The target is a bacterial DUF5615 domain-containing protein, or possibly one domain of it.

Target sequence: MKFMIDRCAGRRLAAWLRNNGHDVLEAHALGPDPGDEALLERAAAEGRVFITLDKDYGELIFLHRVSHSGLIRLPDLTMSERIALVEKLIKDYRSQMELGCVITIQAGRVRTSSPTDYRHQANDNHK

Starting nanobody, numbered sequentially along the chain: QVQLQESGGGLVQPGGSLRLSCAASGTISDIYFLGWYRQAPGKERELVASINSGGSTSYAESVEGRFTISRDNVKNTLYLQMNSLKPEDTAMYYCRDILAGSWGQGTQVTVSS

Folding the sequences together gives this model.
Amino acid sequence: MKFMIDRCAGRRLAAWLRNNGHDVLEAHALGPDPGDEALLERAAAEGRVFITLDKDYGELIFLHRVSHSGLIRLPDLTMSERIALVEKLIKDYRSQMELGCVITIQAGRVRTSSPTDYRHQANDNHK
Amino acid sequence: QVQLQESGGGLVQPGGSLRLSCAASGTISDIYFLGWYRQAPGKERELVASINSGGSTSYAESVEGRFTISRDNVKNTLYLQMNSLKPEDTAMYYCRDILAGSWGQGTQVTVSS
């Protein structure tokens, strides 16, 4: 798959993904920080799932409706835990990642939001 | 909220085997990301094996090929089969619900001649 790895998600995760046959662009390798929206838009333009620890990317997607090709927001884990989790998420959620879903951890559980779900949520106030 | 309790530790000779168990108070099939950790004296806890709800596994390089993590959703139990044990495997072993942060109490494994 194609990924973009946020500056704080770690170079060891990026290396592991490359060693497992994935196309990885590290945000760190892009030079001066262009800002969160620009990174997410570049990931979208290249069809890359964006991996981050930063909660602010959810706001960009759901409130500000910035274009994206999928997001994984990881909890604060050690690098070995992070690599092990990402390996399992790719195996279990590959189809959701290919659909451009947002994947998060909430209350110890994996949650997914598809582009149809957040478009529907933005237009529907019934609750 | 899920309580975890390890068992099966003990004293074993180098080259021997042990099977650790971790009993969960809740439904283990609801736990996406489970792991076994170990902590040797004076060292930090390290993840040695992990498994997701679908049965996909990962291992630390130091134990790969010797340790096997598994889960039994019917018995609500996580296992660690440890083969070809070495003195450097001596540690307190813990199971964990990694995403919720819950720990077990630990079980001691000692590998000594």

Every structure and outcome here is a model's prediction, and none has been checked by experiment.

What happens when the binder takes Ile51Tyr in CDR2 and Arg96Asn in CDR3, where Ile51 only grazes the target's Lys88 and Arg96 forms a salt bridge with its Glu81? The candidate is expected to be a much weaker binder than the starting design, which remains the running best. No reliable pose emerges. Losing the charge pair is a plausible cause, though the bulkier tyrosine could also contribute.

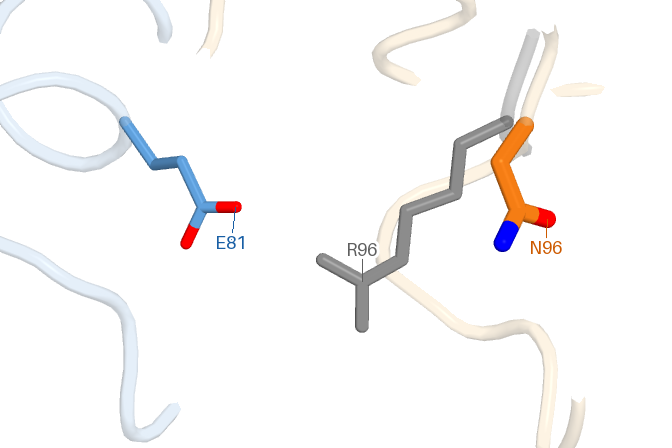
Arg96Asn near target Glu81, overlaid on the earlier pose, with the old side chain gray, the new one orange and the target blue. Throughout, dashed lines are the polar contacts of just the one model drawn; the text counts only contacts that most of the models share.

How does CDR2 respond to Ile51Trp and Asn52Trp, given that Asn52 rests against the target's Lys88 and hydrogen-bonds to its Asp92? This pair scores far below the running best, and the model cannot place it with confidence. Two large rings may crowd the loop, and tryptophan is unlikely to reproduce asparagine's hydrogen bond.

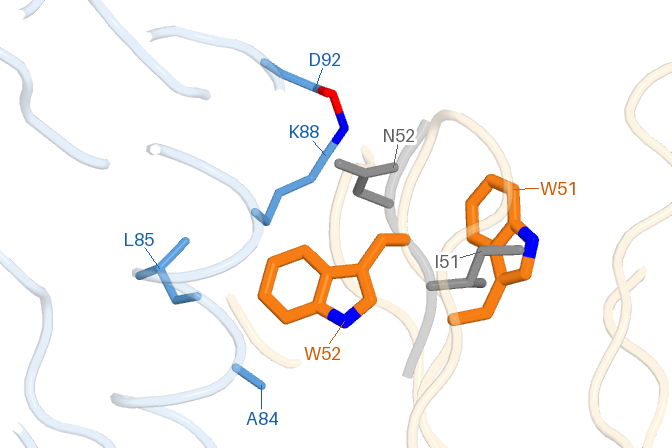
Asn52Trp and Ile51Trp with target Ala84, Leu85, Lys88 and Asp92.

Tyr32 in CDR1 packs against the target's Leu85, Lys88, Leu89, Asp92, Tyr93 and Val110, and hydrogen-bonds to Asp92 and the Lys88 backbone, so what does Tyr32Glu do? It comes out far behind in the prediction, without a dependable pose. Glutamate probably suits this largely hydrophobic site poorly, removing the ring and bringing a negative charge near Asp92.

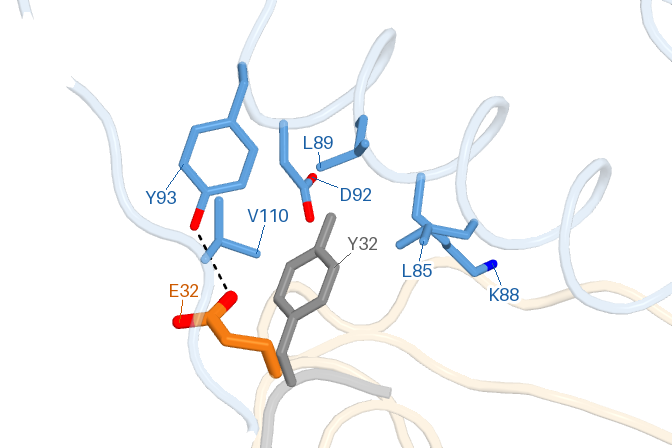
Tyr32Glu with target Leu85, Lys88, Leu89, Asp92, Tyr93 and Val110.

What about Ile31Pro, at a CDR1 position with no steady target contact, together with Asn52Ser, at the residue bonded to the target's Asp92? The prediction puts this candidate far behind, and its placement is uncertain. Proline restricts the backbone and might disturb the neighboring Tyr32, but this pairing cannot separate the two edits.

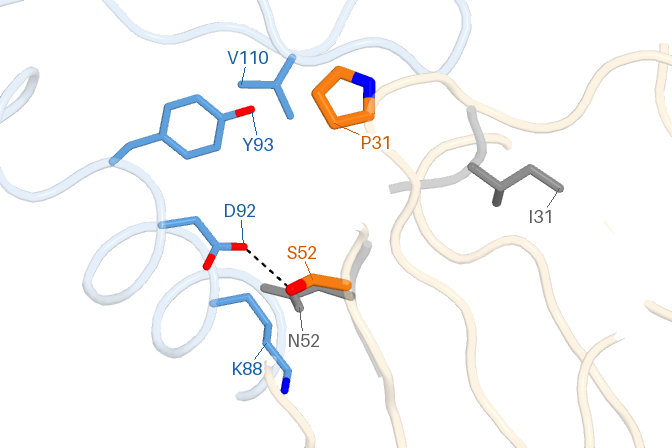
Asn52Ser and Ile31Pro with target Lys88, Asp92, Tyr93 and Val110.

Next, what follows from Ile51Leu and Ile98Gly, the first barely reaching the target's Lys88 and the second a CDR3 residue lying against its Glu81? A much weaker binder is expected, with no trustworthy pose. Glycine removes the packing side chain and may loosen CDR3. However, every failure involving position 51 so far includes a second edit, so that position's role stays open.

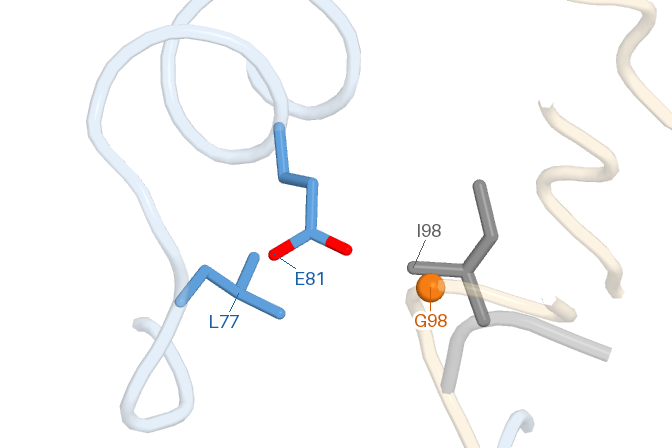
Ile98Gly with target Leu77 and Glu81.

In CDR2, Gly54 has no lasting target contact and Ser56 hydrogen-bonds to the target's Lys91; how do Gly54Arg and Ser56Asn fare? The candidate scores above the starting design and becomes the running best, carrying both edits forward. Arg54 packs against the target's Asp92, while Asn56 lies against Lys91 and hydrogen-bonds to Asp92. Giving this acidic residue more partners may explain the gain, though neither edit can claim it alone.

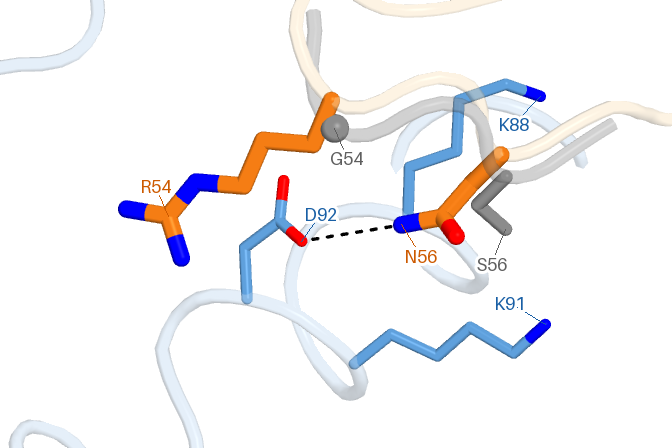
Ser56Asn and Gly54Arg with target Lys88, Lys91 and Asp92.

What is the effect of Ser50Ala, at a CDR2 residue that hydrogen-bonds to the target's Lys88? The predicted result falls far below the running best. Ala50 hardly touches the lysine. Since the edit removes only a hydroxyl, that hydrogen bond appears to be an important part of the interface.

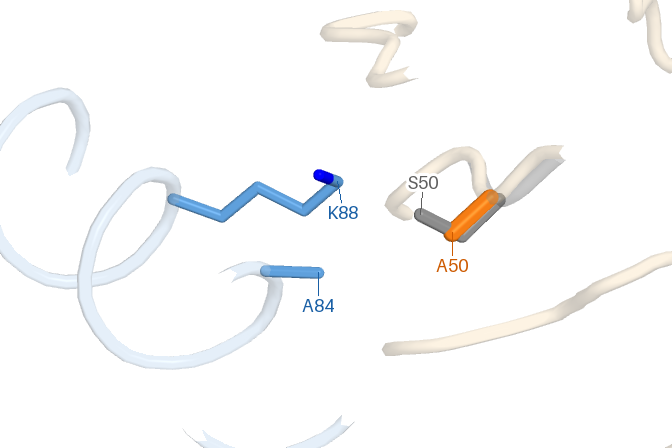
Ser50Ala with target Ala84 and Lys88.

Asp30 in CDR1 starts out in a salt bridge with the target's Arg109 but only brushes it in the running best, so where does Asp30Thr lead? It is expected to bind much more weakly, and the model settles on no clear pose. So faint a contact does not explain the drop. Aspartate may help shape the loop or attract the arginine from a distance.

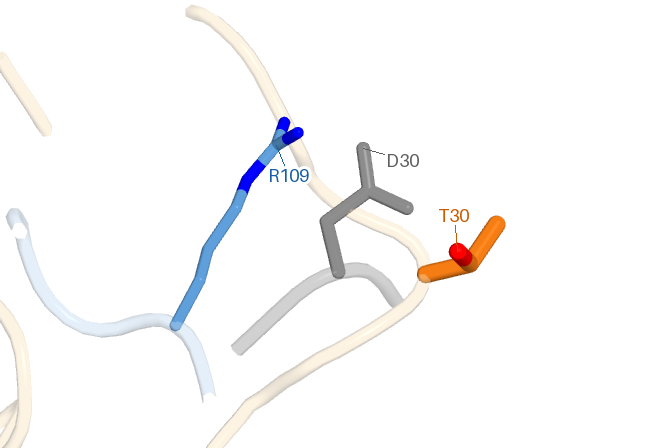
Asp30Thr near target Arg109, overlaid on the earlier pose.

How does Phe33Leu change things, when this CDR1 ring lies against the target's Ala84, Leu85 and Lys88? This candidate comes out ahead in the prediction and is the new running best. Leu33 keeps Leu85 and Lys88 but gives up Ala84. Elsewhere, the binder's Leu99 gains packing on Leu85, and its Ser58 loses a hydrogen bond to the target's Glu87. A smaller hydrophobic side chain may let the surrounding residues settle more closely against the helix.

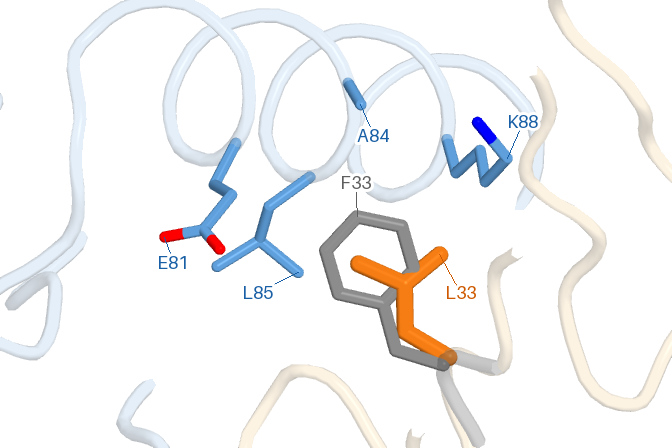
Phe33Leu with target Glu81, Ala84, Leu85 and Lys88.

What if Asp30Gln is combined with Leu99Tyr, now that Asp30 again forms a salt bridge with the target's Arg109, and Leu99 in CDR3 nestles among its Leu77, Leu85, Ile105 and Gly108? The combination scores far below the running best and yields no credible pose. Glutamine gives up the charge, and tyrosine may be too large for the hydrophobic patch. Either could be responsible.

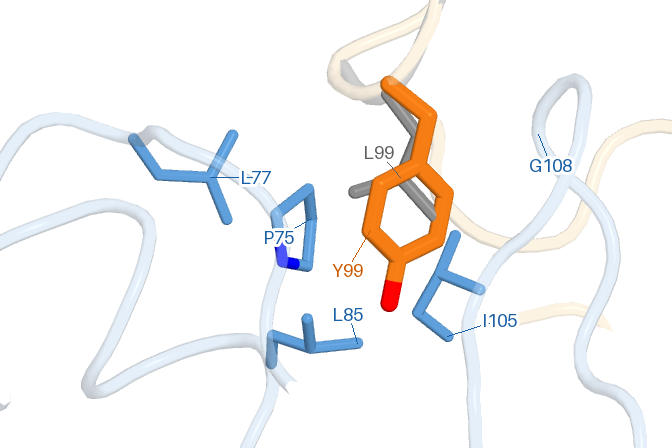
Leu99Tyr near target Pro75, Leu77, Leu85, Ile105 and Gly108, overlaid on the earlier pose.

Consider Asn52Ser with Arg54Ser: what happens when the residue touching the target's Lys88 and bonding to Asp92 changes along with an arginine now salt-bridged to Asp92? The candidate is expected to be a stronger binder, so both serines enter the running best. Ser52 preserves the asparagine's contacts, and Ser54 hydrogen-bonds to Asp92. Compact hydroxyl groups seem to serve this carboxylate well without a positive charge. The result also points toward proline as the trouble in the earlier Ile31Pro and Asn52Ser pair, although the background differs.

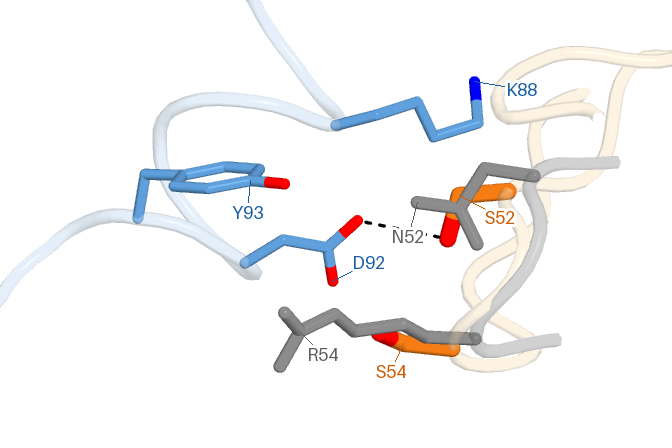
Asn52Ser and Arg54Ser with target Lys88, Asp92 and Tyr93.

Where do Leu33Phe and Ser52Gly land, with Leu33 packed against the target's Leu85 and Lys88, and Ser52 touching Lys88 and bonded to Asp92? They come out behind in the prediction. Phe33 regains Ala84, but Gly52 loses the hydrogen bond and scarcely meets Lys88. Both may cost something, since phenylalanine already scores below leucine in a direct comparison and glycine has no hydroxyl to offer.

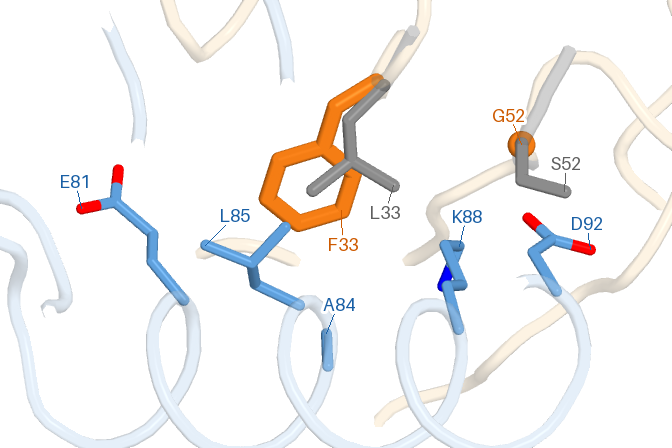
Leu33Phe and Ser52Gly with target Glu81, Ala84, Leu85, Lys88 and Asp92.

How do Asp30Glu and Tyr32Trp compare, when Asp30 is back to grazing the target's Arg109 and Tyr32 fills its usual site, bonding to Asp92 and the backbone of both Lys88 and Leu89? This candidate scores below the running best. Glu30 finds no steady partner. Trp32 keeps the packing and the Asp92 bond but loses the backbone hydrogen bonds, which suggests that an aromatic ring supplies only part of what tyrosine does.

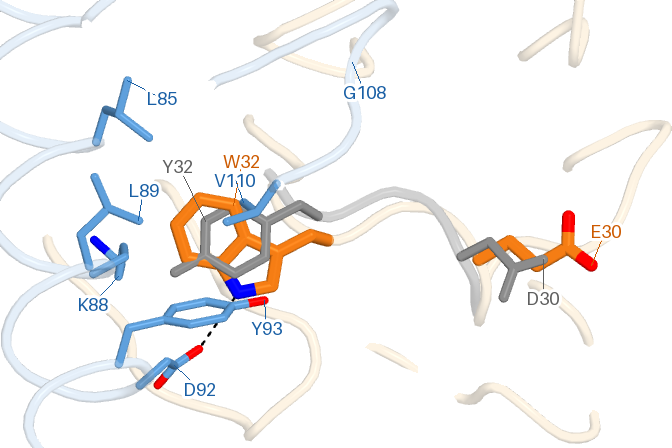
Tyr32Trp and Asp30Glu with target Leu85, Lys88, Leu89, Asp92, Tyr93, Gly108 and Val110.

Thr57 in CDR2 lightly touches the target's Glu87, Lys88 and Lys91, while Leu99 sits among its Leu77, Leu85, Ile105 and Gly108; what comes of Thr57Asn with Leu99Asp? Predicted binding is much weaker, and no pose is convincing. Putting a carboxylate into a hydrophobic patch is the likelier cause, though the edit at 57 cannot be excluded.

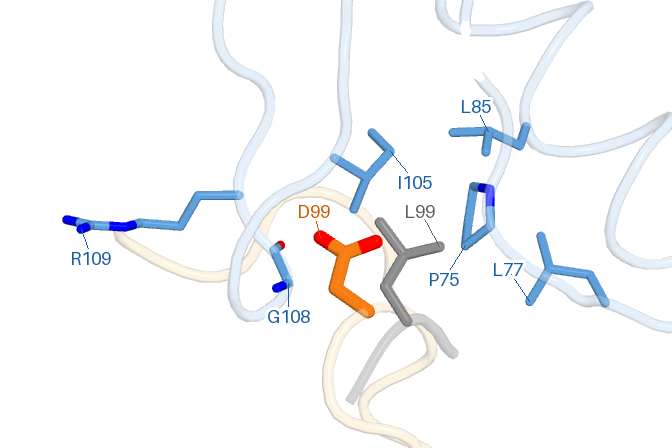
Leu99Asp near target Pro75, Leu77, Leu85, Ile105, Gly108 and Arg109, overlaid on the earlier pose.

What happens when Tyr32Trp, at the ring bonded to the target's helix backbone, is instead paired with Ser58Thr, at a CDR2 residue that hydrogen-bonds to its Lys88? The candidate scores far below the running best. Trp32 again lacks the backbone bonds, while Thr58 packs on the target's Ala84 and bonds to both Glu87 and Lys88. Tryptophan is a shared suspect in both candidates containing it, but the contacts do not explain why this drop is larger.

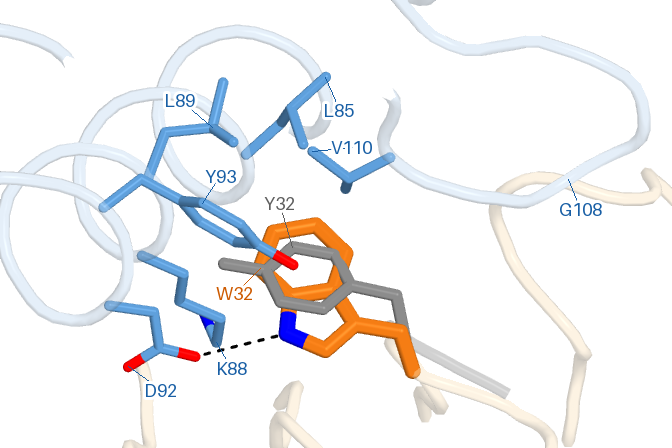
Tyr32Trp with target Leu85, Lys88, Leu89, Asp92, Tyr93, Gly108 and Val110.

What do Asp30Leu and Tyr32Asp do to CDR1, replacing a faint contact with the target's Arg109 and the ring seated by its Leu85, Leu89 and Tyr93? A much weaker binder is predicted. Leu30 still only skims Arg109. Asp32 forms a salt bridge with the target's Lys88 and backbone-mediated hydrogen bonds with Lys88 and Val110, but abandons most of the hydrophobic packing. The binder's Leu33 and Ser50 lose their hold on Lys88, and its Ser52 loses Asp92. New contacts, including one from the binder's Ser53 to Lys88, apparently cannot make up for this rearrangement.

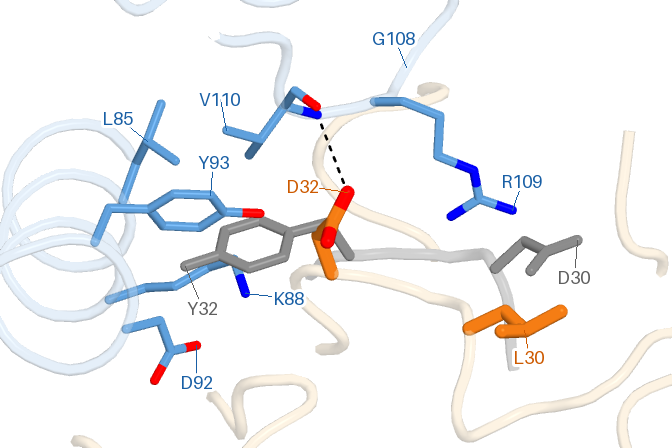
Tyr32Asp and Asp30Leu with target Leu85, Lys88, Asp92, Tyr93, Gly108, Arg109 and Val110.

How about Asn56Ser and Ser58Gly, where Asn56 touches the target's Lys91 and bonds to Asp92, and Ser58 bonds to Lys88? The candidate scores about level with the running best, which stays as it is. Ser56 keeps the same contacts, while Gly58 barely reaches the target's Glu87 and Lys88. The binder's Thr57 gains a backbone hydrogen bond to Lys91, and its Leu99 loses contact with the target's Ile105. These gains and losses may roughly cancel.

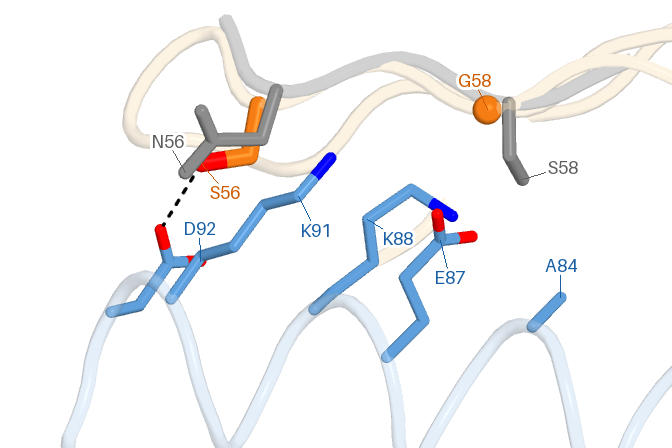
Asn56Ser and Ser58Gly with target Ala84, Glu87, Lys88, Lys91 and Asp92.

What does Tyr32Leu do at the residue that both packs between the target's helix and Val110 and bonds to Asp92 and the helix backbone? It comes out far behind in the prediction. Leu32 touches only Lys88 and Val110. The binder's Ser50 and Ser58 also lose their bonds to Lys88, and Ser52 loses its bond to Asp92. Hydrophobicity alone seems insufficient, and tyrosine probably helps hold CDR2 in position as well.

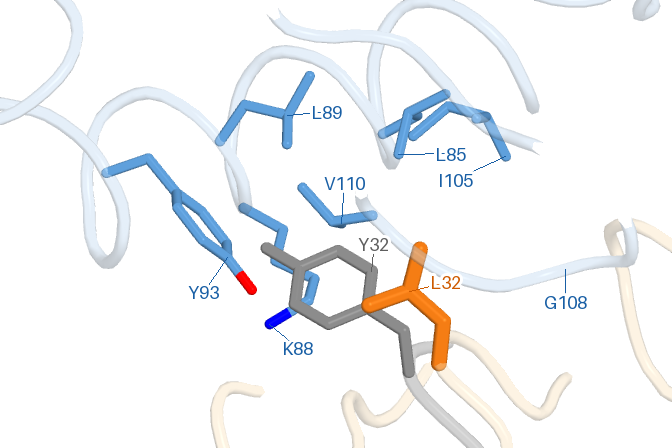
Tyr32Leu with target Leu85, Lys88, Leu89, Tyr93, Ile105, Gly108 and Val110.

The best design overall carries Phe33Leu, Asn52Ser, Gly54Ser (by way of arginine) and Ser56Asn. It is expected to be a much stronger binder than the starting design, and its interface is modelled with confidence.

Final sequence: QVQLQESGGGLVQPGGSLRLSCAASGTISDIYLLGWYRQAPGKERELVASISSSGNTSYAESVEGRFTISRDNVKNTLYLQMNSLKPEDTAMYYCRDILAGSWGQGTQVTVSS

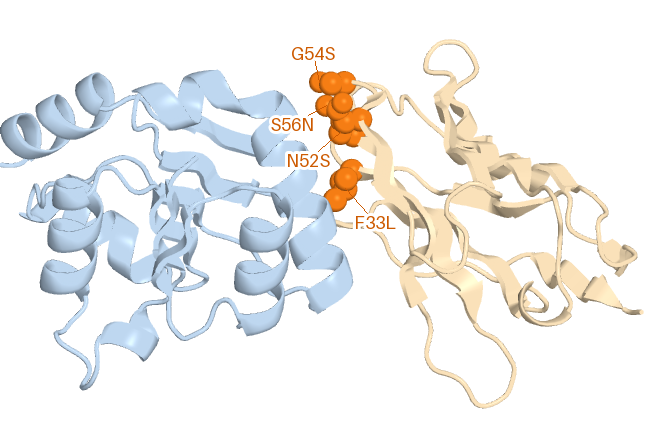
The final complex, with the target pale blue, the binder pale orange and the side chains that differ from the start as orange spheres.

For this target, the predictions favor a binder anchored by Tyr32, whose ring packs among the target's Leu85, Lys88, Leu89, Tyr93 and Val110 and which hydrogen-bonds to Asp92 and the helix backbone. Every candidate replacing it scores lower. Beside it, leucine is preferred to phenylalanine at binder position 33. Leu99 covers the target's Leu77, Leu85, Ile105 and Gly108, and tyrosine or aspartate there looks unfavorable, though each is tested only alongside another edit.

The target's charged residues appear to want small polar partners in CDR2: Ser50 for Lys88, and Ser52, Ser54 and Asn56 for Asp92. Positions 56 and 58 look more forgiving, since serine and glycine together score about the same. The target's Glu81 is met by the binder's Arg96 and Ile98 and by framework residues Tyr37 and Leu47, an arrangement that seems worth preserving. The predictions also favor keeping Asp30 despite its intermittent contact, and they argue against removing the Ser50 hydroxyl, placing acidic side chains at 32 or 99, and, more tentatively, introducing proline at 31 or large rings at 51 and 52.